Student: Which surface of the target, a bacterial tetratricopeptide repeat protein, does this 68-residue minibinder cover?

The target sequence is: MALAGCQTNGADSTDGVVRTNEPSKGDVTAFGDAFDGLKTVGNVEYYASDQAVAEATNQFRAENYGNAGALFFKATQLAPNDGGAWMGLAASCDRIHRFDLADRAYGRAFKLVGASPEYYNNIGYSYLLRGKLQDARSSFLKAYELAPNDPTVANNLKLLSSSVQNIER

The starting binder is: MDDDIENVPVDSPEFDEYAKEFDELYDKMSPEQQKEIDAIFLKLLEKYKGQAGKLLQVLIKIAKEMLK

In silico complex, binder last:
């Protein structure tokens, strides 16, 4: 599974930051409440944005989705124009079944990365987890057009077909 | 069967309309028909690489023929 936006360069996000990309007060409260456990994960206050993204990615790959989400959220506060951080936050929210928060994070990510194959693959998987099989199929097909050589997308389309057969029982 | 079909952009309303149309046809199919169209879909992925809007339209034509 490829984690979207796992990049280490956020230096251009601190000068001339577009304020429309900053987390709103409502975002800070909602994500903060969801990932309150971050207060117990080391010294997150010390992390630079790229450190937060790198460790969040490690936590996500270890399936520690609460920790991953908390670190990705910290990264979005430090570098609000980092579309990868927003994408990782959204994916973490999916895995803890906070799809309301995932949609908020996907909305922010889309403004930054646009119609990217990572975006469509990730939100397609989000729809799959929710049982929204039509929205998942549409999203995976969009990802496939944008990155037809990516086997992850083709595999997700195969997974979707198998899931439909099982659900109709 | 695809000679007159043109791809549509993934961010177009036409793409979303085709996706919905295919989903509606798919939902009318028996489990055996769904297995058949899924196999056809997977077989055609490579042929329509980078042309998902065109693939959808081809699948719609096939699905309509299967439901006759």
């Amino acid at each position: 599974m490829a984690l979207a936006g796992c990049q280490t360069n956020g230096a251009d996000s601190t000068d001339g930051v577009v304020r429309t990309n900053e987390p709103s007060k409502g975002d800070v409260t909602a994500f903060g409440d969801a990932f309150d456990g971050l207060k117990t994960v080391g010294n997150v206050e010390y992390y630079a944005s790229d450190q937060a993204v790198a460790e969040a990615t490690n936590q996500f790959r270890a399936e520690n989705y609460g920790n991953a989400g908390a670190l990705f959220f910290k990264a979005t506060q430090l570098a609000p124009n980092d579309g990868g951080a927003w994408m990782g936050l959204a994916a973490s929210c999916d895995r803890i079944h906070r799809f309301d928060l995932a949609d908020r994070a996907y909305g922010r990510a889309f403004k930054l990365v646009g119609a990217s194959p990572e975006y469509y693959n990730n939100i397609g998987y989000s729809y799959l987890l929710r049982g929204k099989l039509q929205d998942a199929r549409s999203s995976f097909l969009k990802a496939y057009e944008l990155a037809p050589n990516d086997p992850t997308v083709a595999n997700n389309l195969k997974l979707l077909s198998s899931s439909v057969q099982n659900i109709e029982r | 069967m695809d000679d007159d079909i043109e791809n549509v952009p993934v961010d177009s309303p036409e793409f979303d309309e085709y996706a919905k149309e295919f989903d509606e046809l798919y939902d009318k199919m028996s489990p055996e028909q769904q297995k058949e169209i899924d196999a056809i879909f997977l077989k055609l992925l490579e042929k329509y690489k980078g042309q998902a809007g065109k693939l959808l339209q081809v699948l719609i034509k096939i699905a309509k023929e299967m439901l006759k």

Tutor: It covers a mostly helical face near the target's C-terminus. There the target's Leu141, Tyr144 and Leu157 offer hydrophobic surface, alongside polar Gln134 and Ser161 and charged Arg137, Lys142, Glu145 and Lys158. All structures and binding effects here are computed by a prediction model, with none measured at the bench. Each round mutates the best design so far, called the reference, and is compared with it.

Student: What does L55R do to the starting binder?

Tutor: The predicted effect is negative, so the reference stays. The binder's Leu55, in helix 3, only grazes target Leu141, yet with arginine the binder cannot be placed reliably. A charge may be hard to accommodate so near hydrophobic surface.

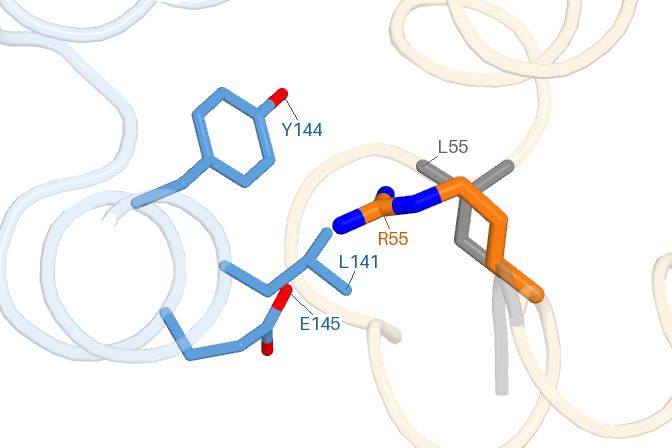
L55R is shown with the old side chain gray, the new one orange, and target Leu141, Tyr144 and Glu145 blue. Each close-up shows one of several predicted models, with close polar atoms joined by dashes; only those that persist from model to model count as bonds in the text.

Student: What about E46F?

Tutor: It is neutral in the prediction and is not kept. Glutamate and phenylalanine at this helix 2 position both just brush target Tyr144, so the ring apparently finds little to lie against.

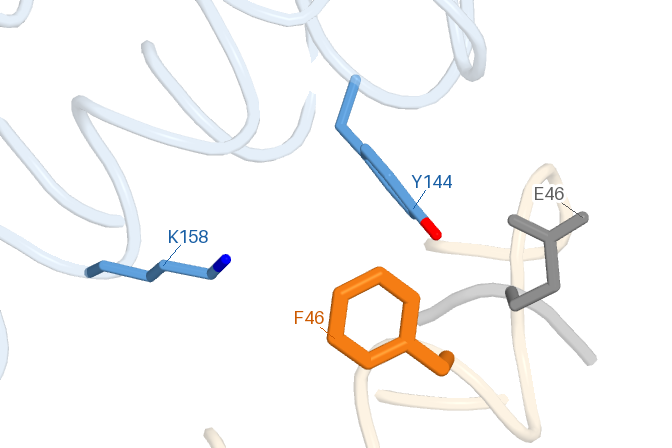
E46F appears with target Tyr144 and Lys158.

Student: How do F41M and Q57R fare together?

Tutor: Their predicted effect is positive, and both enter the reference. In binder helix 2, Phe41 rests against target Leu141 and Leu157, while Met41 keeps only Leu157. Position 57, in helix 3, has no lasting contact before or after. Flexible methionine might fit more easily than a rigid ring, but the contacts do not explain the gain, and neither mutation can take the credit alone.

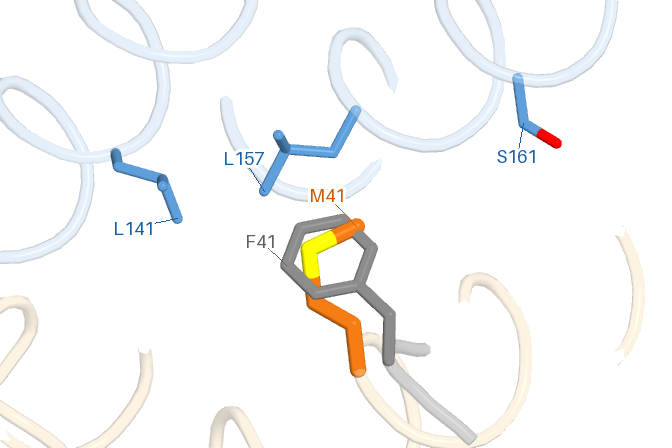
F41M is drawn with target Leu141, Leu157 and Ser161.

Student: And D38F, on that new reference?

Tutor: It has a large negative predicted effect and is dropped. Asp38, in binder helix 2, sits against target Ser161 and hydrogen-bonds to it. With phenylalanine, no trustworthy arrangement of the complex emerges. The ring cannot make that bond, and its bulk probably crowds the site.

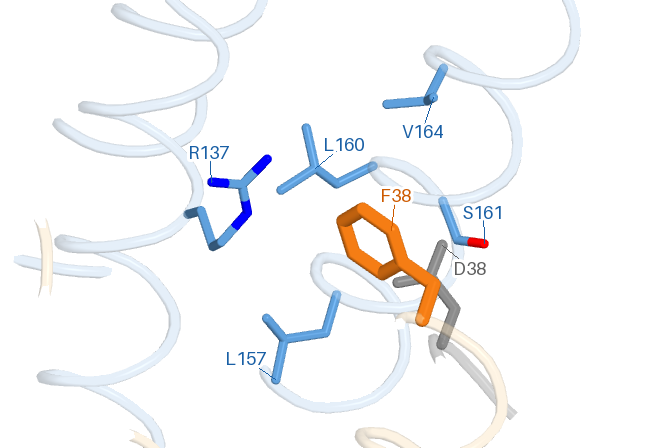
D38F is shown among target residues including Leu157, Ser161 and Val164.

Student: What happens with F15Y?

Tutor: The predicted effect is negative, and Phe15 stays in binder helix 1. Either ring lies against target Lys142. Tyrosine adds a hydrogen bond to the backbone of target Ser138, and binder Leu42 gains contact with target Leu157, so the contacts alone do not explain the decline. Perhaps the new bond fails to repay the cost of taking the hydroxyl out of water.

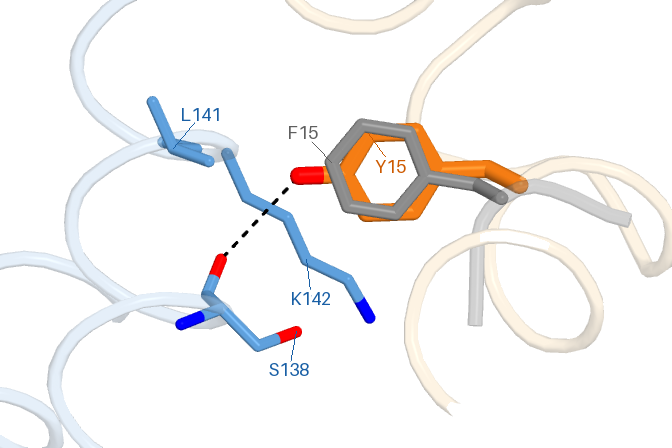
F15Y appears beside target Ser138, Leu141 and Lys142.

Student: How does the round with D23Y and L45V go?

Tutor: The predicted effect is strongly negative, so neither is kept. Asp23, in binder helix 1, touches target Gln134 and forms a salt bridge with target Arg137. Leu45, in binder helix 2, nestles against the target's Tyr144, Ala154 and Leu157, with a backbone hydrogen bond to Tyr144. The double mutant has no dependable placement. Losing the charge, shortening the hydrophobic side chain, or both could be responsible.

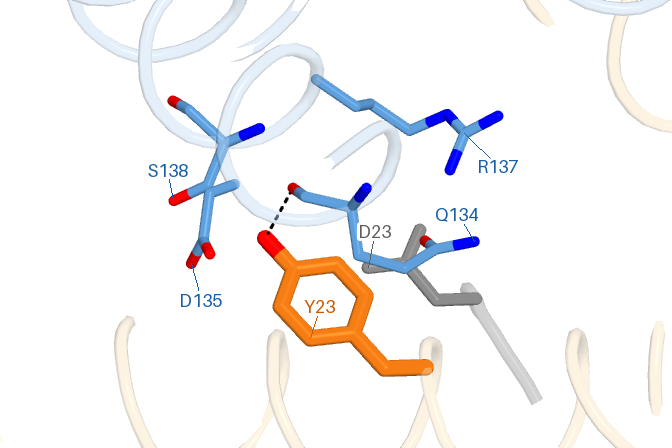
D23Y is drawn with target Gln134, Asp135, Arg137 and Ser138.

Student: What of L42V with Y48F?

Tutor: That pair is negative in the prediction, and the reference holds. Both sit in binder helix 2 and retain their contacts: position 42 against target Lys158, position 48 faintly with target Tyr144. Elsewhere, binder Ala52 loses a backbone hydrogen bond to target Glu145. This suggests a shift in how the binder sits, which cannot be assigned to either mutation.

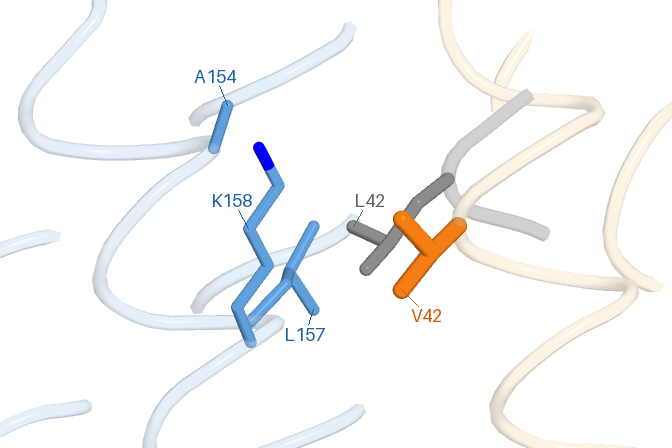
L42V is shown with target Ala154, Leu157 and Lys158.

Student: And F22Y with L44K?

Tutor: Together they have a neutral predicted effect and are left behind. Either ring at position 22, in binder helix 1, leans on target Arg137, while position 44, in helix 2, makes no persistent contact as leucine or lysine. Binder Leu42 picks up target Leu157, without evident benefit.

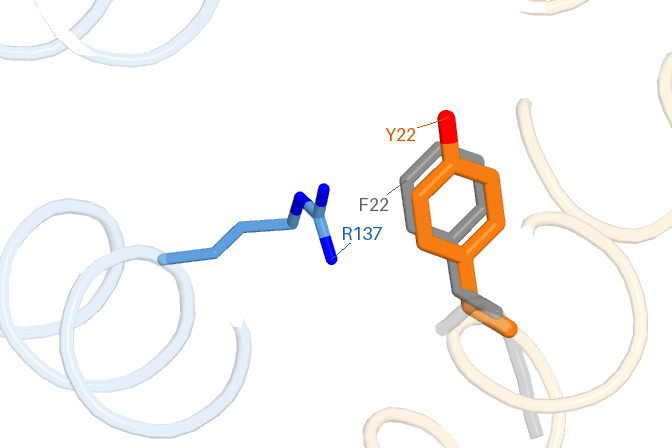
F22Y appears next to target Arg137.

Student: What does V10E do?

Tutor: The prediction is neutral again, so valine stays. Val10, in a binder loop, contacts target Lys142 and Glu145. Glutamate also reaches target Leu146, and binder Phe15 and Leu42 gain contacts with target Leu141 and Leu157, respectively. However, its negative charge lies near that of Glu145, and repulsion may cancel the extra packing.

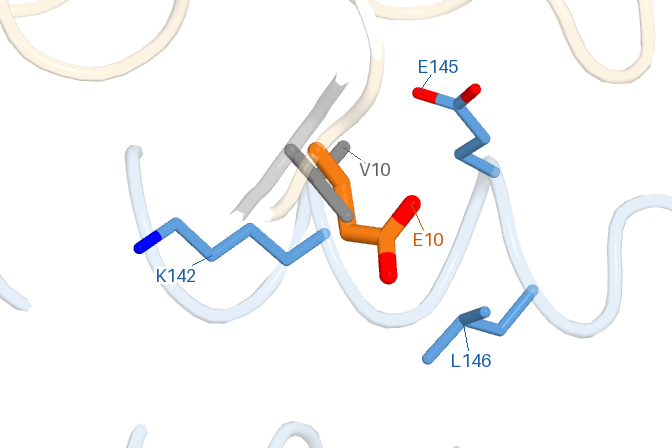
V10E is drawn with target Lys142, Glu145 and Leu146.

Student: How about A19N?

Tutor: Its predicted effect is neutral, and it is not adopted. Ala19, in binder helix 1, hardly reaches target Ser138, whereas asparagine settles against it. Binder Leu42 again meets target Leu157. Added contact evidently need not improve a design.

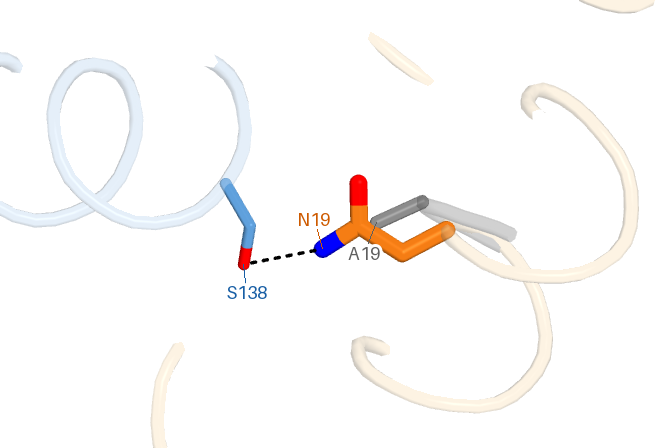
A19N is shown beside target Ser138.

Student: What comes of N7H?

Tutor: A positive predicted effect, so His7 joins the reference. This binder loop residue only skims target Glu145, before and after. Binder Leu42 gains target Leu157, but that also happens in neutral and negative rounds, so the contacts leave this improvement unexplained.

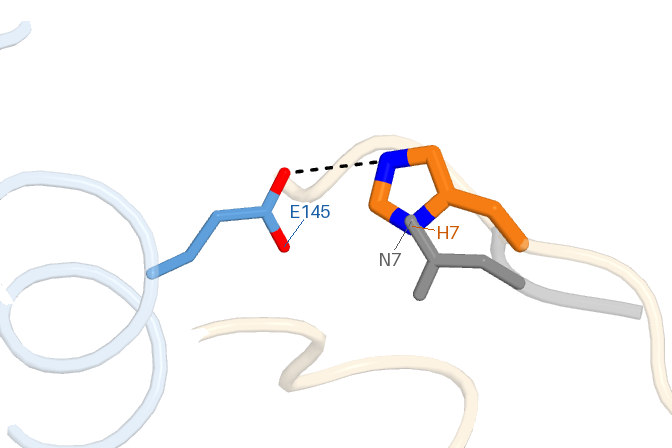
N7H appears with target Glu145.

Student: What about H7D combined with L45T?

Tutor: The predicted effect is negative and large, so the binder keeps His7 and Leu45. In the reference, His7 lightly touches target Glu145 and Leu45 covers target Tyr144, Ala154 and Leu157. The mutant's position on the target is uncertain. Aspartate might repel Glu145, and small, polar threonine probably suits the hydrophobic patch poorly. Both rounds that put a short, beta-branched residue at position 45 fare badly, though each includes another mutation.

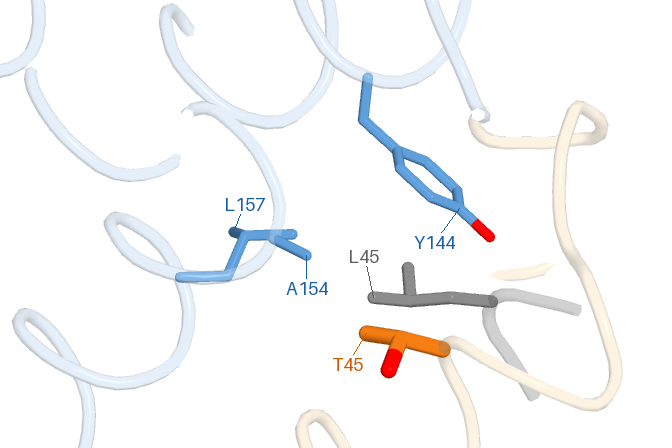
L45T is drawn with target Tyr144, Ala154 and Leu157.

Student: And V10I?

Tutor: Here the predicted effect is positive, and Ile10 is carried forward. It keeps valine's contacts with target Lys142 and Glu145 and extends to target Leu146. Glutamate reaches the same residues without a gain, which suggests that the longer reach helps when it brings no negative charge.

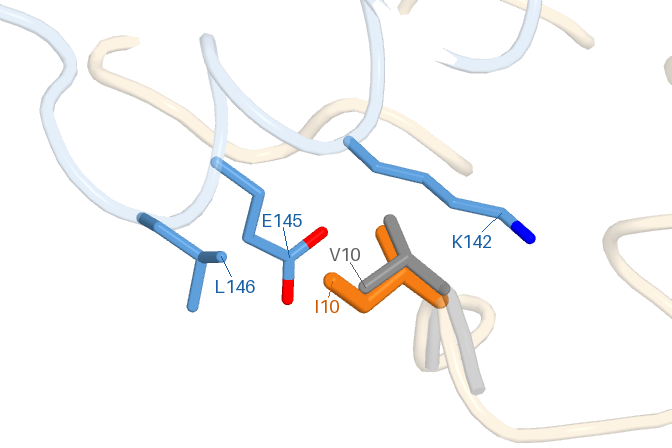
V10I is shown with target Lys142, Glu145 and Leu146.

Student: How does L45Y fare?

Tutor: It comes out neutral in the prediction, leaving Leu45 in the reference. Tyrosine preserves leucine's backbone hydrogen bond and its packing against target Tyr144, Ala154 and Leu157. It adds contact with target Val153 and a hydrogen bond to the backbone of Ala154, while binder Pro31 gains a backbone hydrogen bond to target Gln165. The patch seems to accept a larger side chain without rewarding it.

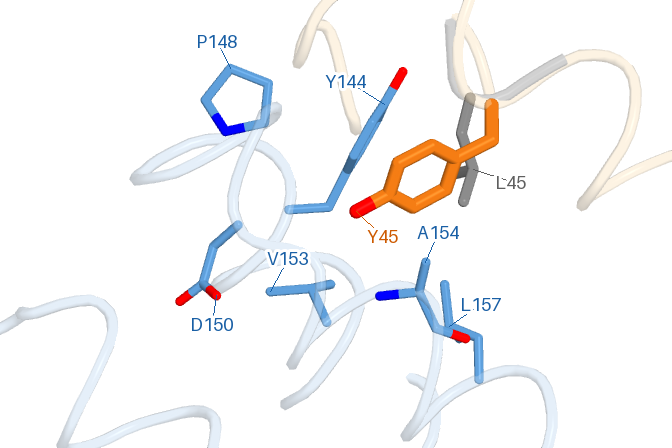
L45Y appears among target residues including Tyr144, Val153, Ala154 and Leu157.

Student: What happens with D38T?

Tutor: Negative is the predicted direction, so the binder retains Asp38. Threonine still touches target Ser161 but loses the hydrogen bond, and binder Tyr26 loses contact with target Val164. Since both threonine and phenylalanine do worse here, aspartate's carboxylate probably matters as a partner for the serine hydroxyl.

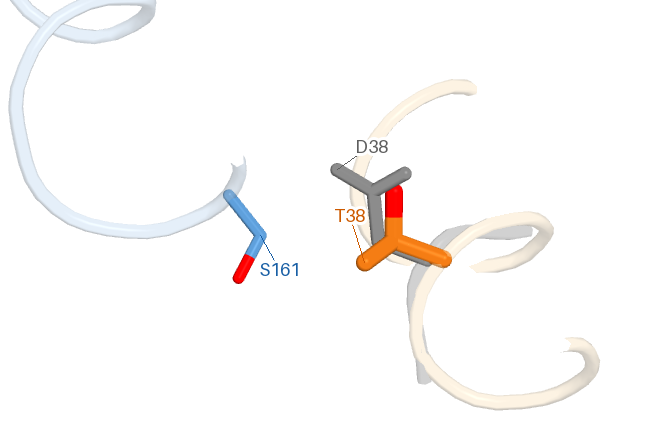
D38T is drawn beside target Ser161.

Student: What does K35N do?

Tutor: The predicted effect is neutral, and the reference is unchanged. Lys35, in binder helix 2, lies against target Gln165. Asparagine keeps that contact and adds a hydrogen bond, which may merely replace bonds that both amides would make with water.

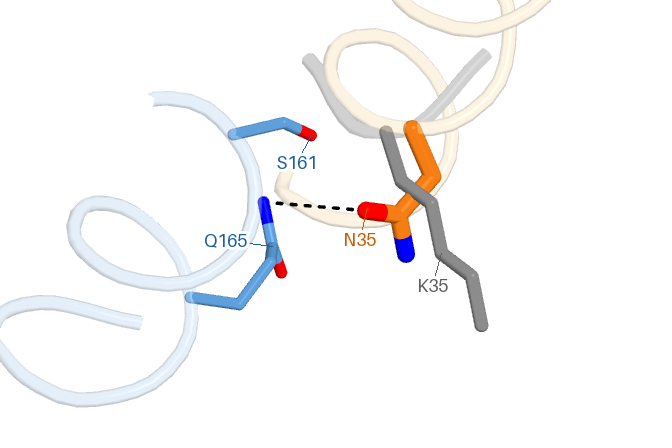
K35N is shown with target Ser161 and Gln165.

Student: Which design is best overall?

Tutor: The one carrying N7H, V10I, F41M and Q57R. Their combined predicted effect against the start is strongly positive, and the interface is modelled with confidence.

Its sequence is: MDDDIEHVPIDSPEFDEYAKEFDELYDKMSPEQQKEIDAIMLKLLEKYKGQAGKLLRVLIKIAKEMLK

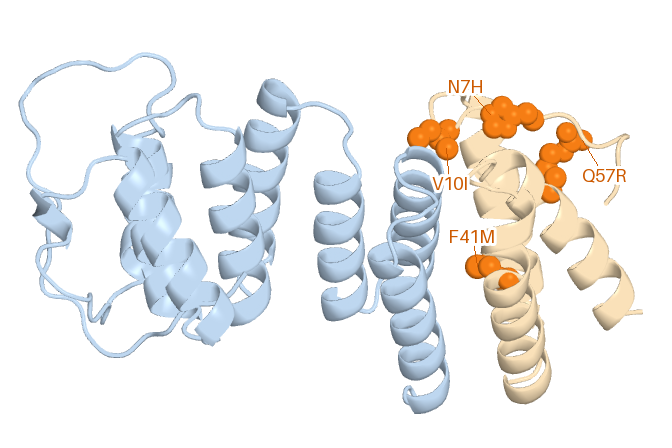
The whole final complex has the target in pale blue and the binder in pale orange, with side chains that differ from the start as orange spheres.

Student: So what does this target want from a binder?

Tutor: The predictions favor hydrophobic packing supported by specific polar partners. Binder position 45 suits a sizeable side chain, leucine or tyrosine, over target Tyr144, Ala154 and Leu157. Nearby, binder Met41, Leu42 and Ala52 meet target Leu157, Lys158 and Leu141, respectively. Around target Lys142, they favor isoleucine at binder position 10 and phenylalanine at 15. Binder Asp38 supplies the hydrogen bond to target Ser161. Binder Asp16 and Asp23 form modelled salt bridges with target Lys142 and Arg137, though no round isolates their worth, and binder His7 is favored for unclear reasons.

The predictions discourage arginine at binder position 55, tyrosine at 15, phenylalanine or threonine at 38 and, less certainly, short beta-branched residues at 45. They also caution against adding hydrogen bonds for their own sake, since new ones at positions 15, 35 and 45 bring no predicted gain.